Designing a minibinder against glycine cleavage system H protein

The target is the lipoyl-binding domain of glycine cleavage system H protein from Listeria innocua serovar 6a.

Target sequence: SYIIGITDFAQDQLGDIVFVELPEVGDTVTKGDSIGSIESVKTVSDFYAPVTGKVVAVNETLEDEPELINSNPYDTGWILKLT

Starting binder: SEEERERRRKIAEMVGKEARKRWPGRGGLSIIWDDDDGTWTAFPQYEDGSYPPNAEPLTYSEDDPAVKEVLA

Backbone model:
């Protein structure tokens, strides 16, 4: 399986993240499709599938703590898992 | 372990910096790590989600010299 997030550079350019919209577990996604969104104080950005696969997990902690993407993008700020 | 998490975080930081150099602007917006294979991949996405034509993602394994250097 794959664990997907955004880079430290990407979170820095977006600014403080206040909300994320994620797909549902069980959804099939296709590379390049918009599969959700990341909303910051500055902008709302579409989140695109980097690979084709099936969503097997989403980081539900981001509902309460979306700022984990800013503070710890490579560990606790993971976004979803695909298979 | 916390040591393994810190190790992986250091590698991901290096991968993200290399993606920024390879694709200036918002290139390398997405990063993937595969715990089973021990690889990290950055994908070359523009802000609008499009991919540069013919671009290959950046992939690093644990044996890559760049990975070994950040862990030294």
């Amino acid at each position: 399986s794959y664990i997907i997030g955004i880079t430290d550079f990407a979170q820095d350019q977006l600014g403080d993240i206040v909300f994320v919209e994620l797909p549902e577990v069980g959804d099939t996604v296709t590379k390049g499709d918009s599969i959700g969104s990341i909303e910051s104080v500055k902008t709302v950005s579409d989140f695109y599938a980097p690979v084709t696969g099936k969503v097997v997990a989403v980081n539900e902690t981001l509902e309460d703590e979306p700022e984990l993407i800013n503070s710890n993008p490579y560990d606790t700020g993971w976004i979803l898992k695909l298979t | 372990s916390e040591e393994e998490r810190e190790r992986r975080r250091k590698i991901a930081e290096m991968v993200g910096k290399e993606a920024r150099k390879r694709w200036p602007g918002r290139g390398g917006l997405s990063i993937i790590w595969d715990d089973d294979d021990g690889t990290w991949t950055a994908f070359p996405q523009y802000e609008d989600g499009s991919y540069p034509p013919n671009a290959e993602p950046l992939t690093y394994s644990e044996d890559d010299p760049a990975v070994k250097e950040v862990l030294a």

Every structure and every effect on binding described here is a computed prediction, not a measurement.

Design 1, R20E+S30H+D34E+V70A, is predicted to enhance affinity and becomes the incumbent, the design on which further swaps are made. The binder's first strand slips by one residue along the target: backbone hydrogen bonds to target Thr7, Gly5 and Ile3 pass from binder Leu29, Ile31 and Trp33 to His30, Ile32 and Glu34. Binder Trp33 now occupies the patch of target Tyr2, Ile4, Pro50 and Val51.

Where binder Ser30 met target Pro50, His30 lies against Thr7 and Phe9. Binder Glu20 keeps the arginine's contact with Phe9, and position 70 stays out of the interface. The new register probably explains the gain, but no single swap can be credited.

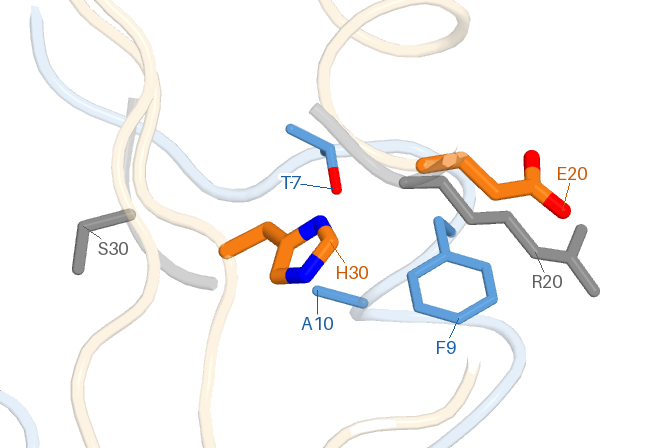
S30H and R20E near target Thr7, Phe9 and Ala10, with the old binder laid onto the new pose, old side chains gray, new ones orange and target residues blue. Each close-up shows one of several predicted models, with close polar atoms joined by dashes; only those that persist from model to model count as bonds in the text.

Design 2, R5K+L29F+I32M+Q45Y, is expected to bind far less well than the incumbent. It cannot be placed reliably on the target, so only the old contacts offer clues. Binder Arg5 forms a salt bridge with target Asp75, Leu29 rests on Leu14, Ser45 and Phe47, Ile32 fits against Gly5, Ile6, Thr7 and Tyr74, and Gln45 hydrogen-bonds to the Tyr48 backbone. Reshaping the closely fitted strand residues may disturb the pairing.

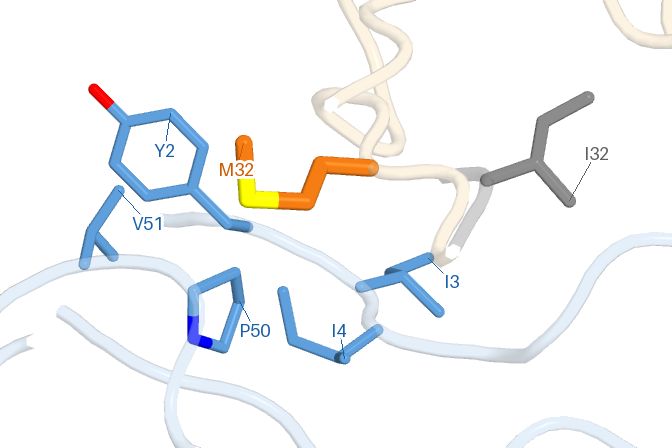
I32M, with the old binder laid onto the new pose, and target Tyr2, Ile4, Pro50 and Val51.

In design 3, R5K+Q45F+Y51V produces weaker predicted binding. Binder Lys5 only grazes target Asp75, and the salt bridge is gone. Binder Phe45 covers target Gly32 and Tyr48 through Pro50, but its ring cannot supply glutamine's hydrogen bond. Binder Val51 loses the tyrosine's faint contacts. Added nonpolar packing apparently fails to repay the lost polar bonds, which include that between binder Glu34 and target Ile3.

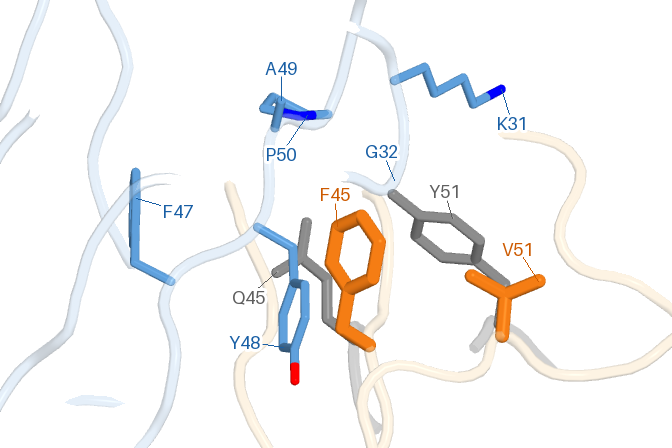
Q45F and Y51V beside target Lys31, Gly32, Tyr48 and Pro50.

Design 4, A12M+G16M+I32Y+Q45Y, sharply reduces modelled affinity and yields no trustworthy complex. In the incumbent, binder Ala12, Gly16 and Ile32 all lie near target Tyr74, so enlarging them together plausibly overcrowds the site. Q45Y, shared with design 2, may also contribute.

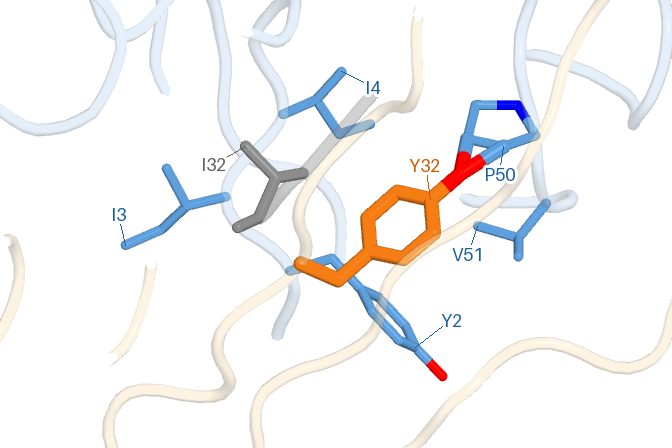
I32Y, with the old binder superimposed on the new pose, and target Tyr2, Ile4, Pro50 and Val51.

In design 5, G25E+W33F makes the binder superior in predicted binding, and both swaps are kept. Binder Phe33 covers the same target residues as the tryptophan: Tyr2, Ile4, Pro50 and Val51. Binder Glu25, like the glycine, only brushes target Phe9. Elsewhere, binder Arg26 gains contact with target Gln13, and binder Phe43 with Pro50. The smaller ring may seat better on this hydrophobic patch, although an effect of Glu25 on the loop is also possible.

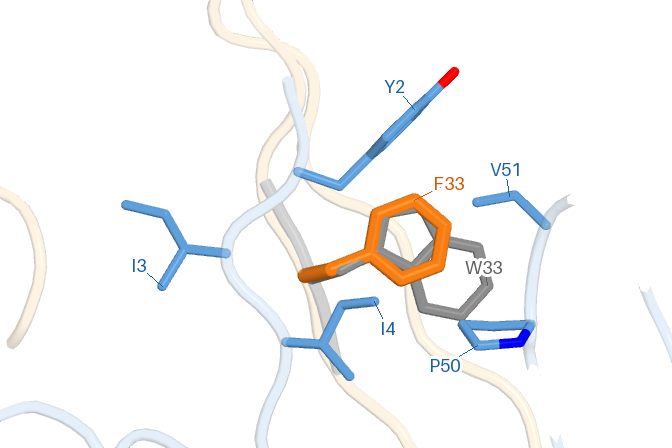
W33F among target Tyr2, Ile4, Pro50 and Val51.

Design 6, H30M, leaves computed binding essentially unaltered, and the incumbent stays. Binder Met30 retains the backbone bond and packing with target Thr7 but loses Phe9, while binder Leu29 picks up target Ile6 and Ile38. Main-chain pairing does not require a particular side chain, which may explain the tolerance.

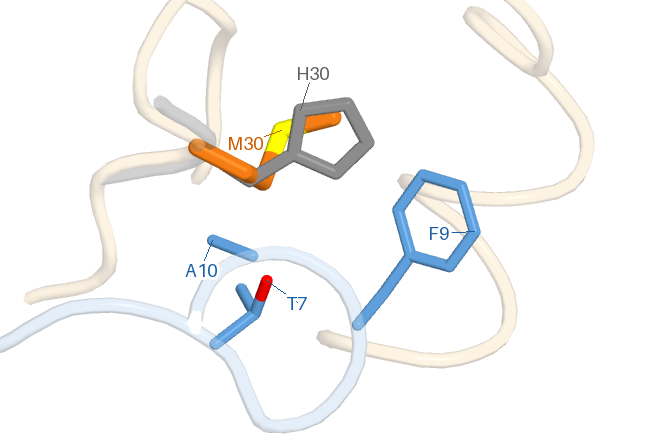
H30M beside target Thr7, Phe9 and Ala10.

Design 7, W23Y+H30M+E34F, greatly reduces predicted affinity, leaving the binder's placement uncertain. Since H30M alone is tolerated, suspicion falls on the other swaps or the combination. In the incumbent, binder Trp23 skims target Phe9 and Glu34 pairs with the backbone of Ile3. The swaps may unsettle the loop or that end of the strand.

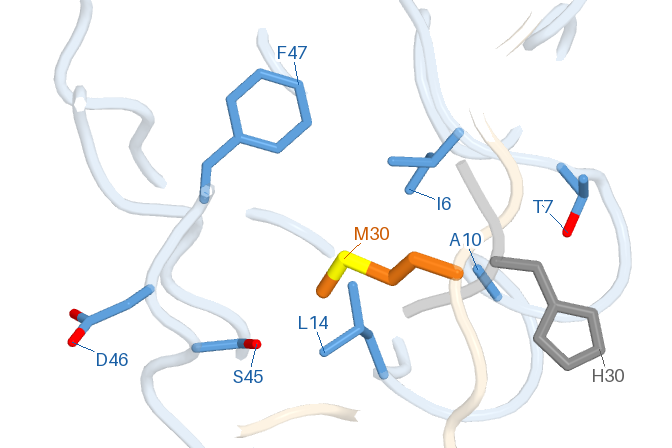
H30M with target Ile6, Thr7, Leu14 and Phe47.

In design 8, F33Y is predicted to make the binder superior to the incumbent, which it replaces. Binder Tyr33 sits on target Tyr2, Ile4, Pro50 and Val51 just as the phenylalanine does. The gain belongs to this swap alone, yet the contacts do not explain it. A hydroxyl might suit a partly exposed edge of the patch.

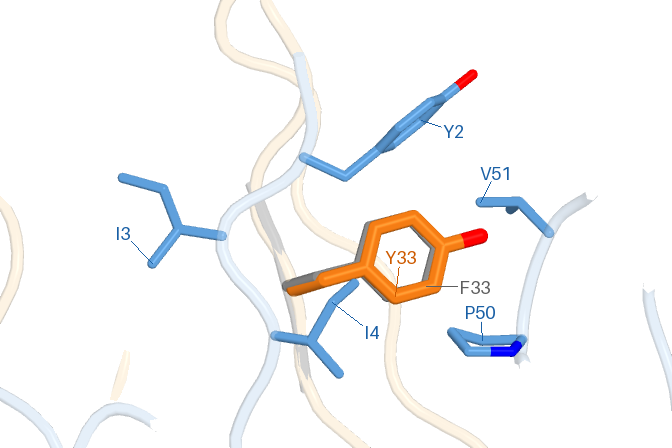
F33Y among target Tyr2, Ile4, Pro50 and Val51.

In design 9, W23F+Y33F+E34Y gives weaker modelled binding. Binder Phe23 remains marginal to target Phe9, Phe33 covers the usual patch, and Tyr34 keeps the backbone bond to target Ile3 while adding packing against it. Undoing the favorable Tyr33 likely accounts for some of the loss. Binder positions 23 and 34 also change together in design 7, so their separate effects remain unknown.

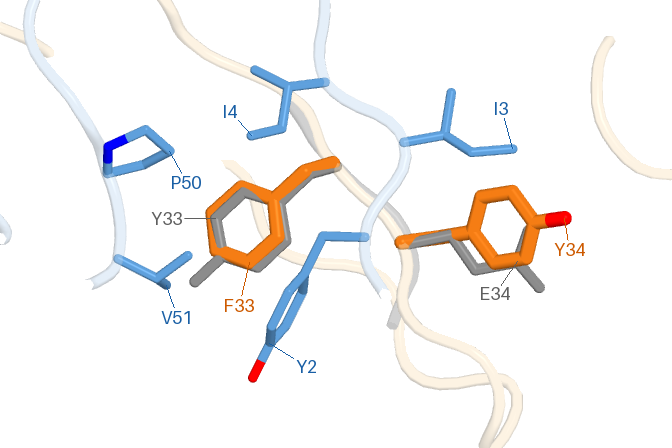
Y33F and E34Y near target Tyr2, Ile3, Ile4 and Pro50.

Design 10, I31L+F43I, is computed to be roughly affinity-neutral and is not kept. Binder Leu31 holds target Pro50 but loses Phe47, which binder Leu29 now reaches. Binder Ile43 meets Pro50 as the phenylalanine does. This surface seems to accept some exchange of sizeable hydrophobic side chains.

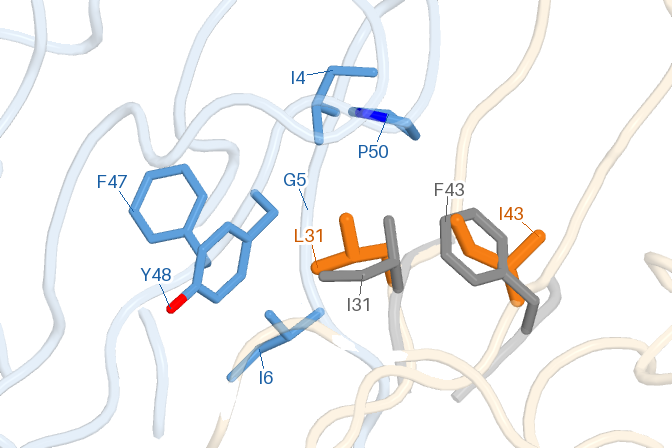
I31L and F43I near target Phe47, Tyr48 and Pro50.

In design 11, E4K+G27D is expected to improve on the incumbent's binding, and both swaps carry forward. Neither new residue makes a lasting contact, and the old binder Gly27 only grazes target Gln13. Binder Leu29 trades target Ser45 for Ile6, a more hydrophobic partner. The contacts explain little here, though altered charge or loop shape could act indirectly.

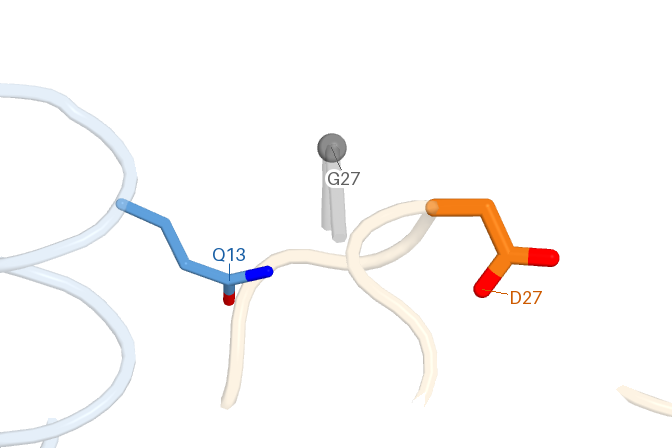
G27D and target Gln13.

In design 12, M14L+E20I+R26E+H30A produces much weaker predicted binding, with no dependable bound structure. In the incumbent, binder Glu20 and His30 lie against target Phe9 and Arg26 against Gln13, while binder Met14 has no stable target partner. Alanine removes most of the side chain at 30, and Glu26 would bring negative charge near target Asp12. Together the swaps may loosen the hold on this target helix.

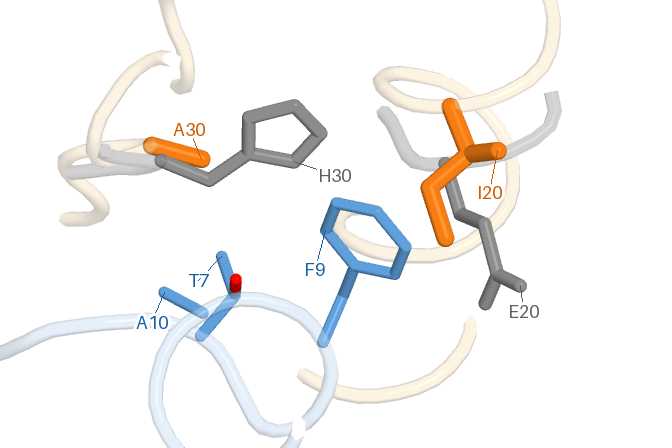
H30A and E20I with target Thr7, Phe9 and Ala10.

Design 13, G16A+R26P+D27G+F43V, is predicted to reduce affinity severely. Binder Ala16 settles against target Thr7 and Tyr74, which the glycine hardly reaches, and Pro26 touches Phe9 as well as Gln13. However, the short binder Val43 loses target Pro50. Proline also removes a positive charge and constrains the loop, while Gly27, still without a steady contact, undoes part of design 11. Any of these could outweigh the new packing.

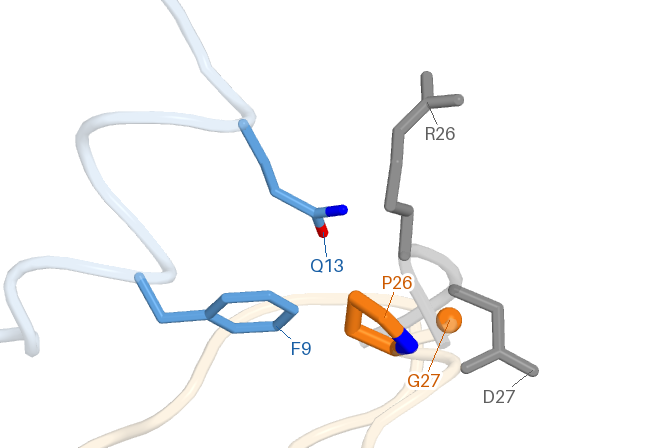
R26P and D27G near target Phe9 and Gln13.

In design 14, G16A+A42V+S61T makes the binder slightly superior in modelled binding, and it becomes the incumbent. Binder Ala16 again meets target Thr7 and Tyr74, Val42 newly brushes Thr7, and position 61 stays out of contact. Alanine may fill a small gap while favoring the helix, though its effect is not isolated. The result suggests that G16A is not the main liability in design 13.

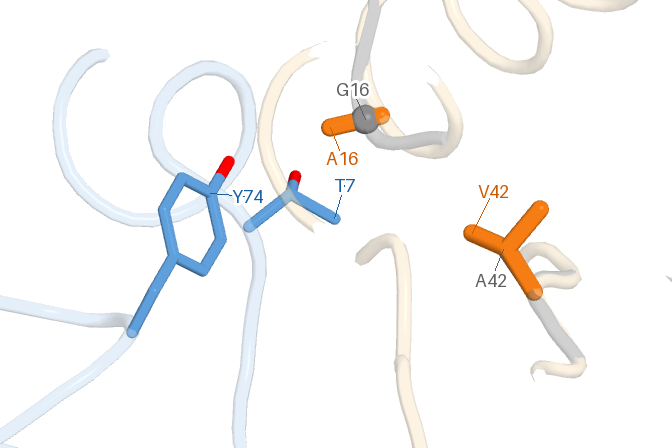
G16A and A42V beside target Thr7 and Tyr74.

Design 14 is the best overall, with a confidently modelled interface and far better predicted binding than the start. It carries E4K+G16A+R20E+G25E+G27D+S30H+W33Y+D34E+A42V+S61T+V70A.

Final binder: SEEKRERRRKIAEMVAKEAEKRWPERDGLHIIYEDDDGTWTVFPQYEDGSYPPNAEPLTYTEDDPAVKEALA

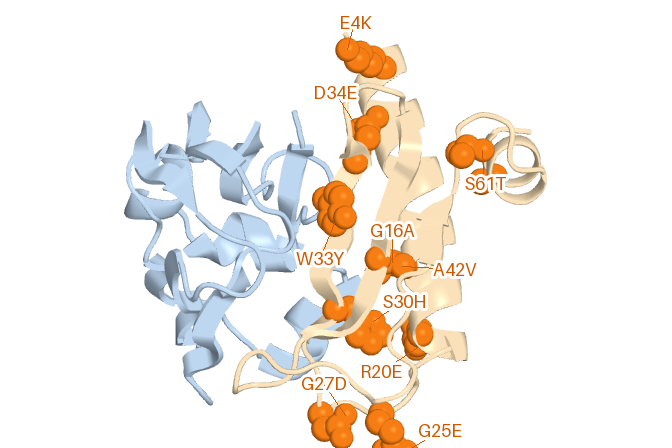
The whole final complex, with the target pale blue, the binder pale orange and side chains that differ from the start as orange spheres.

The predictions favor a binder strand that pairs through positions 30, 32 and 34 with the backbone of target Thr7, Gly5 and Ile3, extended by binder Asp36 bonding to target Ser1. Binder position 33 suits an aromatic ring over target Tyr2, Ile4, Pro50 and Val51, with tyrosine the best of those tried. Binder Leu29, Ile31, Ile32 and Phe43 supply hydrophobic packing, and position 30 accepts histidine or methionine.

Around the strand, the favored binder keeps small residues at 12 and 16 against target Tyr74. Its polar anchors are Arg5 to target Asp75, Arg26 to target Asp12 and Gln13, and Gln45 to the backbone of target Tyr48. The predictions discourage bulk near Tyr74, loss of either arginine, aromatic residues at binder positions 34 and 45, and replacement of binder Trp23, although each of these cautions rests on swaps made in combination.